The nanobody covers a patch of strand, helix and loop on a glutaredoxin-like protein from an unclassified Coemansia, a surface where aromatic and charged side chains lie close together. All structures and effects on binding described here come from computation, not from experiment.

Target sequence: MVAKRGAQRLMLTMFTHNRCQLCVHAKEALEHVRQQIPFDIKEVDIRKPGNEAWFEEYKHDVPVIHVNDEFLLWHRVDVAETVAKLQKIQESGSGQQSSAGPGDTRE

Starting nanobody: QVQLVESGGGLVQPRGSLRLSCAASGFTGSFNAVSWYRQAPGKEREMVSTILISTGIRNYSDSVKGRFTISRDNAKNTVYLHMNSLKPEDTAVYYCNARGTRPSPWGQGTQVTVSS

Here is the predicted structure of the unmutated complex.
Amino acid sequence: MVAKRGAQRLMLTMFTHNRCQLCVHAKEALEHVRQQIPFDIKEVDIRKPGNEAWFEEYKHDVPVIHVNDEFLLWHRVDVAETVAKLQKIQESGSGQQSSAGPGDTRE
Amino acid sequence: QVQLVESGGGLVQPRGSLRLSCAASGFTGSFNAVSWYRQAPGKEREMVSTILISTGIRNYSDSVKGRFTISRDNAKNTVYLHMNSLKPEDTAVYYCNARGTRPSPWGQGTQVTVSS
């Protein structure tokens, strides 16, 4: 029973660089998110040597946030929305269920 | 190899609506997200919306939030961008792209023109 409440730890990756004002704001918002849902986070500076592929992919989109190596969001972090998204990911990671929620388009 | 084809663009009046389609042949489970981008003349490409394949989580840029909706039809291997309340600022060539696949070229895109 407790195992499903001890679901996989969320690991965030923030793609950034040193001249990114939106990245500063995103980091501040993520601290507020962390007060509501725990996660680990690392930063990847896309301008550092070895990150050329990330630079080419994200140079116009930073900050980009991945969770558990999947794309989550870019540019702005809304605290309430981000908490909700992380909760949904955590629920999916602890036990993938086939309960499909309808999108805006009918199936 | 994945080929993404955009369609559904056109000329529309302000506050009008359009639905863009992003169809993939050979669409495999190797994608982790599908993104819509747009590029207006003289501007850099910008990401406008993304849908995560595994969870269905959707994201939008501030400029389109509340007006655009991204969705996916698993039966047709198609991702849609539903655009409502269109503004002249939305005029651009729209592209879709998948993440987590081998590099694929950008398609030709689909032109959306919003004029009064």

Numbering runs sequentially along each chain, without an antibody scheme. The patch centres on the target's strand from Glu70 to Trp74. Around it lie helices bearing Glu57, Lys85, Lys88 and Ile89, and loops bearing His60, Asp61 and Arg76. Every edit is to the binder, and each variant is built on, and compared with, the best design so far.

Problem. What does Asn59Met, in CDR2, do to the starting design?

Solution. By the model, the variant is less likely to bind. Asn59 hydrogen-bonds to the target's Leu72 backbone and Lys85, and rests against its Trp74. Methionine lacks the amide for those bonds, which may be why no reliable pose emerges.

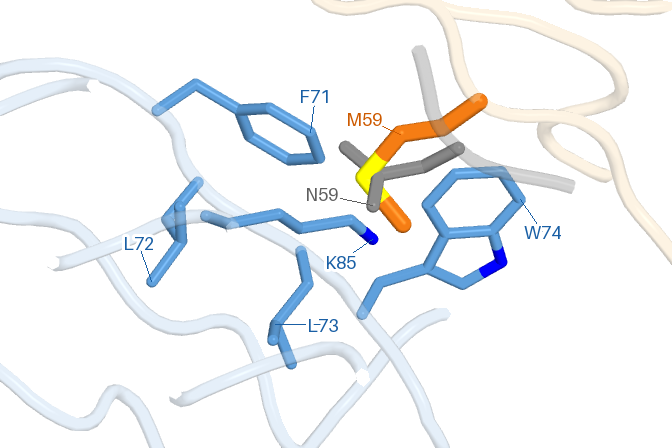
Asn59Met beside target Leu72, Trp74 and Lys85, with the old side chain gray, the new one orange and target residues blue. Dashes in these pictures mark polar contacts in a single prediction; some don't hold up in repeat predictions, and the text doesn't count them.

Problem. How does Arg102Val, in CDR3, fare?

Solution. Binding becomes more likely in the model, and the edit is carried forward. Neither arginine nor valine holds a steady contact with the target here, so the contacts leave the gain unexplained.

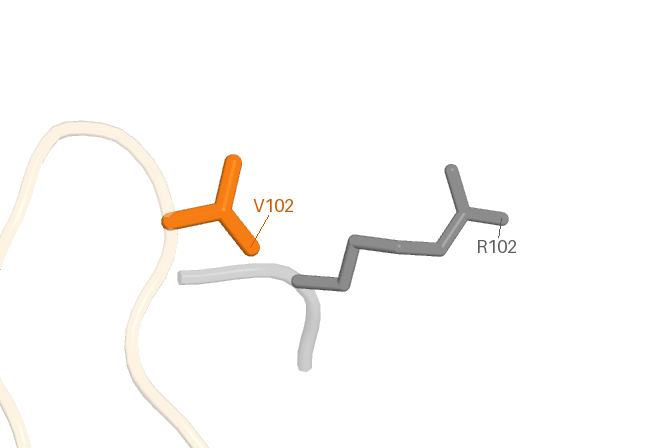
Arg102Val, with the old binder laid onto the new pose and no target residue near enough to draw.

Problem. What follows from Asn59Tyr, in CDR2?

Solution. This variant is predicted to be far less likely to bind. As with methionine, the model cannot settle on a pose. Tyrosine can form hydrogen bonds, but its hydroxyl sits beyond a bulky ring. Together, the two variants suggest that the space by the target's Leu72 and Lys85 suits a short polar side chain.

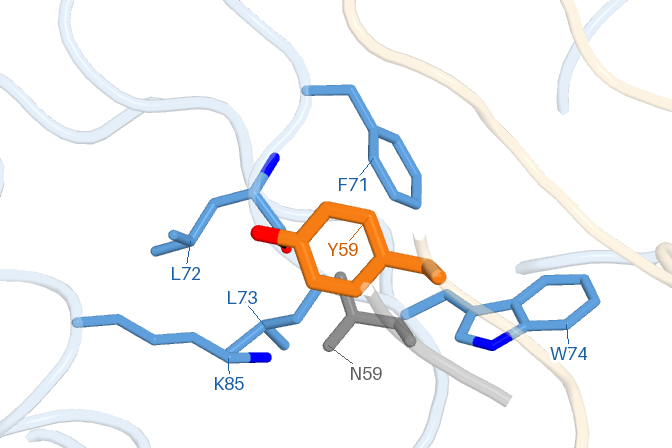
Asn59Tyr beside target Leu72, Trp74 and Lys85.

Problem. What is the effect of Val34Met, in CDR1?

Solution. The model finds binding far more likely, and Met34 joins the best design so far. Neither residue steadily touches the target, but contacts shift elsewhere. Binder Tyr37 now lies against target Asp61 and hydrogen-bonds to it, and binder Val102 meets target Ala53, while binder Arg99 leaves target Tyr58. The effect is presumably indirect, perhaps a change in how the nanobody sits.

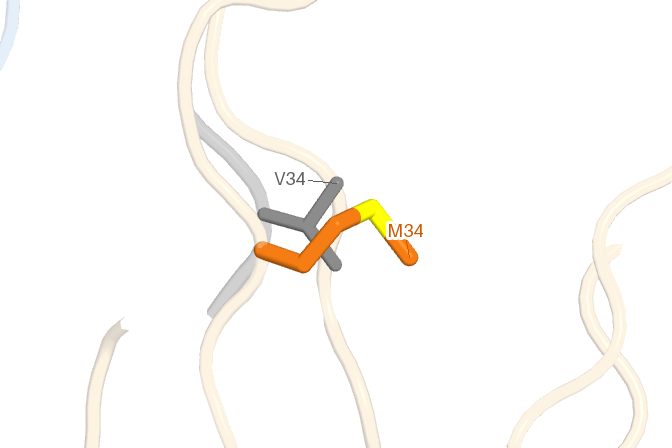
Val34Met, with no target residue near enough to draw.

Problem. Where does Arg58Ser, in CDR2, leave the design?

Solution. It is about as likely to bind as before, by the model, and Arg58 stays. Both side chains merely graze target Lys85, so there seems little to lose. A new contact between binder Asn59 and target Leu73 brings no evident benefit.

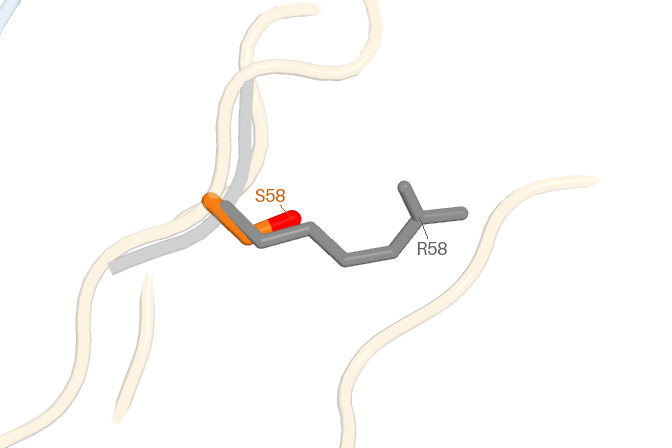
Arg58Ser, with no target residue near enough to draw.

Problem. What happens with Asn32Met, in CDR1?

Solution. Computed binding becomes far less likely. Both residues lie against target Glu70, so no lost contact accounts for the drop. A longer, nonpolar side chain may fit poorly beside that carboxylate.

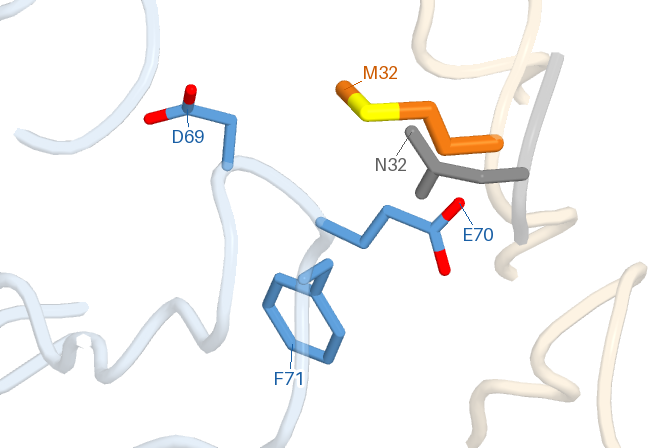
Asn32Met beside target Asp69, Glu70 and Phe71.

Problem. How does the design respond to Pro103Arg, in CDR3?

Solution. The model makes it far less likely to bind. Proline only brushes target Glu57, whereas arginine forms a salt bridge with it, and binder Arg99 gains a hydrogen bond to target Tyr58. However, binder Tyr37 loses target Asp61, and binder Val102 loses target Ala53. Proline's ring restricts the backbone, so it may hold CDR3 in a shape worth more than the added charge pair.

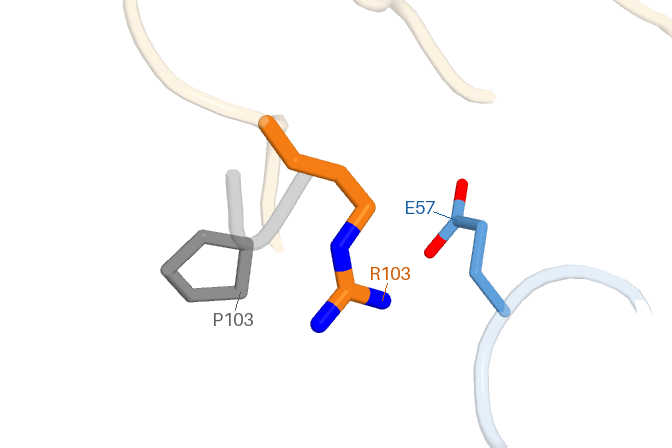
Pro103Arg beside target Glu57, with the old binder laid onto the new pose.

Problem. What comes of Ser54Lys+Arg99Lys, in CDR2 and CDR3 respectively?

Solution. The pair is more likely to bind, by the model, and both edits are kept. Ser54 hardly reaches target Glu70, but the longer, positive lysine forms a salt bridge with it. Lys99 keeps arginine's contact with target Phe71 and gives up its salt bridge to target Glu57. Binder Thr50 and Asn59 also pick up target Trp74 and Leu73 respectively, while binder Val102 loses touch with target Glu57. Because the edits arrive together, neither can claim the gain.

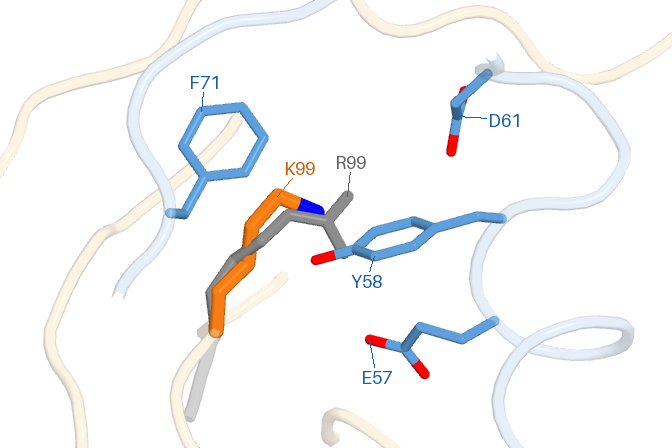
Arg99Lys beside target Glu57, Tyr58, Asp61 and Phe71.

Problem. What does Thr50Ser+Val102Ala, again in CDR2 and CDR3, do?

Solution. The prediction shifts toward less likely binding, so neither edit is retained. Thr50 touches target Phe71 and Trp74, but serine, one methyl smaller, reaches only Phe71. Val102 by now rests on target Ala53 and Trp54, while alanine makes no lasting contact. Reduced nonpolar packing is a plausible cause, though the two edits cannot be separated.

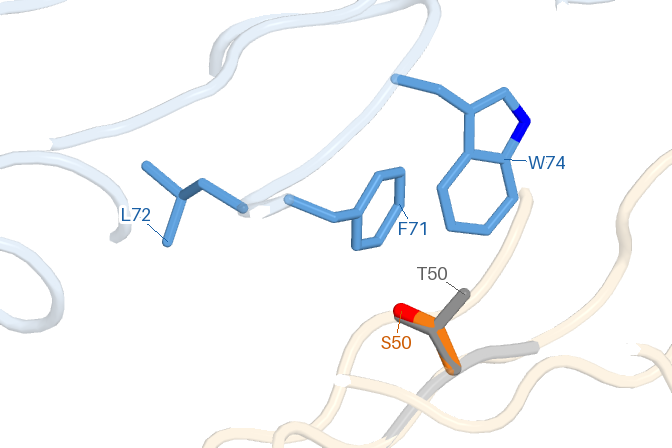
Thr50Ser beside target Phe71, Leu72 and Trp74.

Problem. What is the result of Lys54Asn, in CDR2?

Solution. The modelled likelihood of binding barely moves, and Lys54 remains. Asparagine loses the salt bridge to target Glu70 and makes no steady contact in its place. The bridge therefore seems dispensable, as can happen when water competes for exposed charges.

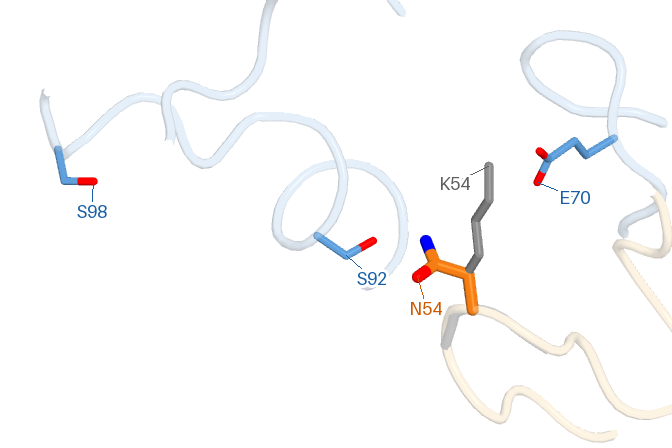
Lys54Asn beside target Glu70, Ser92 and Ser98.

Problem. How does Gly29Ser+Ile53Leu, in CDR1 and CDR2, compare?

Solution. Binding is predicted to be about equally likely, and the pair is set aside. Neither position steadily contacts the target before or after. A hydrogen bond appears between binder Arg45 and the backbone of target Glu56, without apparent benefit.

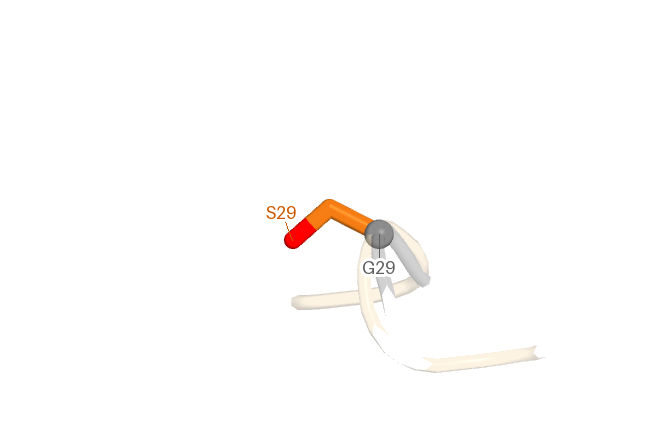
Gly29Ser, with no target residue near enough to draw.

Problem. What does Asn32Ser, in CDR1, bring?

Solution. The model rates the variant about as likely to bind, so Asn32 stays. In the best design so far, asparagine touches target Glu70 and hydrogen-bonds to the target's Phe71 backbone. Serine keeps only the Glu70 contact. Set beside the methionine result, this suggests that being small and polar matters more here than that particular bond.

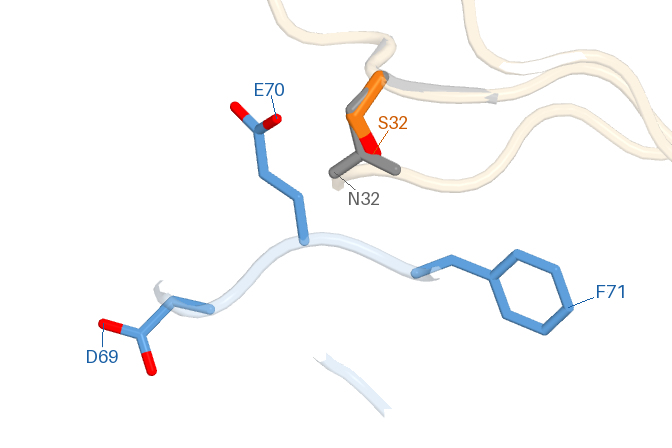
Asn32Ser beside target Asp69, Glu70 and Phe71.

Problem. What follows from Ser104Thr, in CDR3?

Solution. Far less likely binding is the model's verdict. Ser104 hydrogen-bonds to target Glu57 through both backbone and side chain, whereas threonine has no steady contact. Binder Tyr37 and Val102 also lose target Asp61 and Ala53, as they do with Pro103Arg. Threonine keeps the hydroxyl, so its extra methyl may crowd or reshape the loop.

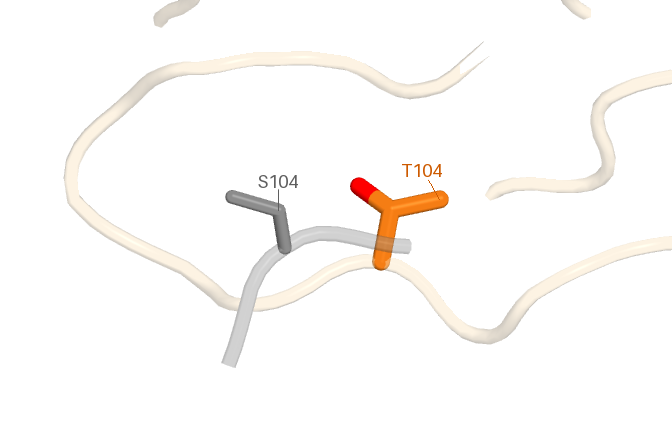
Ser104Thr, with the old binder laid onto the new pose and no target residue near enough to draw.

Problem. What happens with Met34Val, which restores the starting residue in CDR1?

Solution. The design is about as likely to bind, by the model, and Met34 is retained. Neither residue has a steady target contact, and the only loss is between binder Thr50 and target Trp74. The large earlier gain from methionine thus appears to depend on context: with Lys54 and Lys99 present, valine serves about as well.

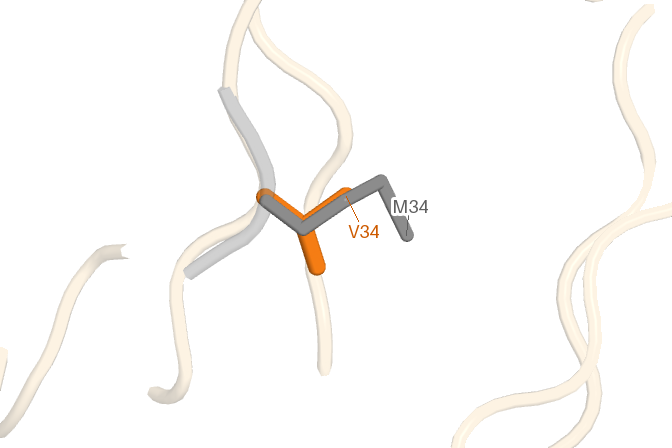
Met34Val, with no target residue near enough to draw.

Problem. How does Val102Leu, in CDR3, fare?

Solution. Binding looks no more or less likely in the model, and valine stays. Leucine preserves the contacts with target Ala53 and Trp54 and also reaches target Glu57. Either branched nonpolar side chain seems sufficient for this spot.

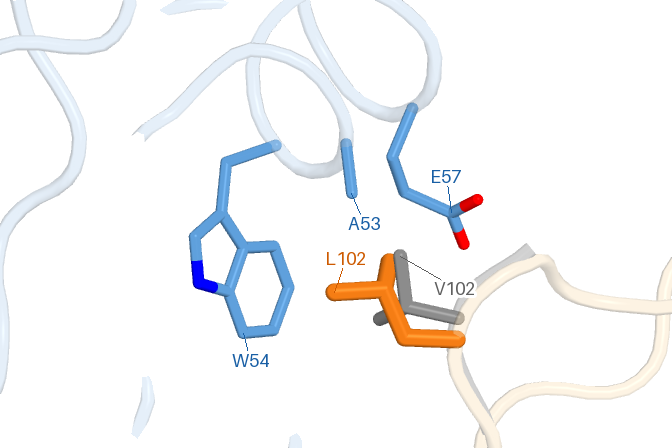
Val102Leu beside target Ala53, Trp54 and Glu57.

Problem. What is the effect of Ala33Asp+Lys99Thr, in CDR1 and CDR3?

Solution. By the model, this variant is far less likely to bind. Ala33 and Lys99 both lie against target Phe71, and after the edits no dependable pose is found. Aspartate could put a charge against that ring, while threonine may be too short to reach it. Either edit, or both, could be responsible.

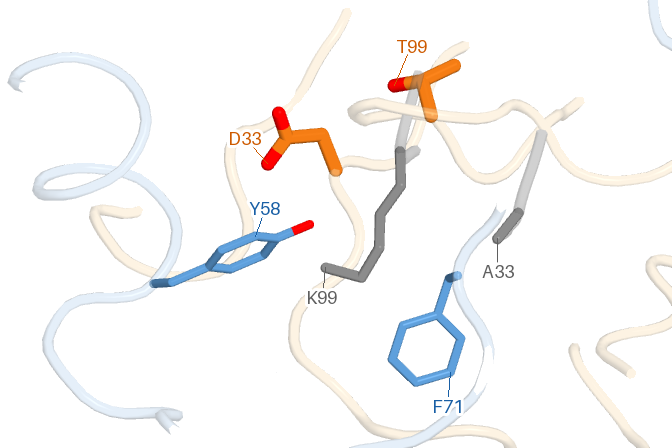
Ala33Asp+Lys99Thr beside target Tyr58 and Phe71.

The best design overall carries Val34Met+Ser54Lys+Arg99Lys+Arg102Val. The model places it confidently on the target and finds it far more likely to bind than the starting nanobody.

Final nanobody: QVQLVESGGGLVQPRGSLRLSCAASGFTGSFNAMSWYRQAPGKEREMVSTILIKTGIRNYSDSVKGRFTISRDNAKNTVYLHMNSLKPEDTAVYYCNAKGTVPSPWGQGTQVTVSS

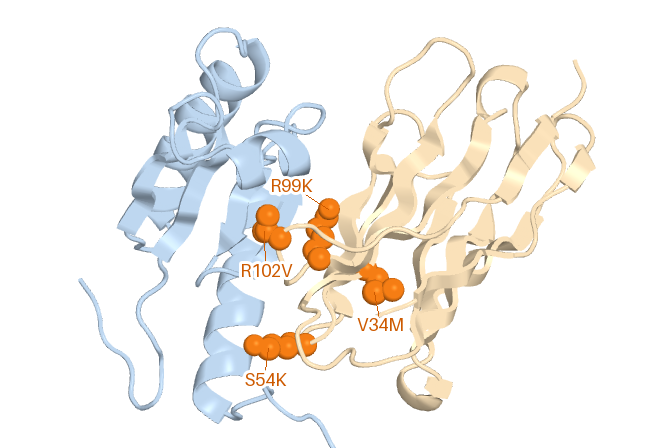
The whole final complex, with the target pale blue, the binder pale orange and side chains that differ from the start as orange spheres.

The predictions favor a binder that covers the target's Phe71 and Trp74 with largely nonpolar surface, supplied here by binder Ala33, Met47, Thr50, Leu52 and the chain of Lys99. Along the same strand, they favor asparagine at binder position 59, bonding to the target's Leu72 backbone and Lys85, and a small polar residue at position 32, beside target Glu70.

In CDR3, they favor valine or leucine at 102 against target Ala53 and Trp54, proline at 103, and serine at 104 to bond with target Glu57. The hydrogen bond from binder Tyr37 to target Asp61 accompanies the better designs, though it is never tested directly. Also untested are the contacts of binder Thr55 and Ile57 with the target's Lys88 and Ile89, and those of binder Glu44, Asp62 and Lys65 with target His60, Arg76 and Glu81 respectively.

The predictions argue against bulky replacements at binder positions 32 and 59, against disturbing 103 and 104, and against the paired changes that trim 50 and 102 or alter 33 and 99. They give little reason to chase salt bridges: the one to target Glu70 appears dispensable, and the one from position 103 to target Glu57 comes with a far poorer predicted outcome.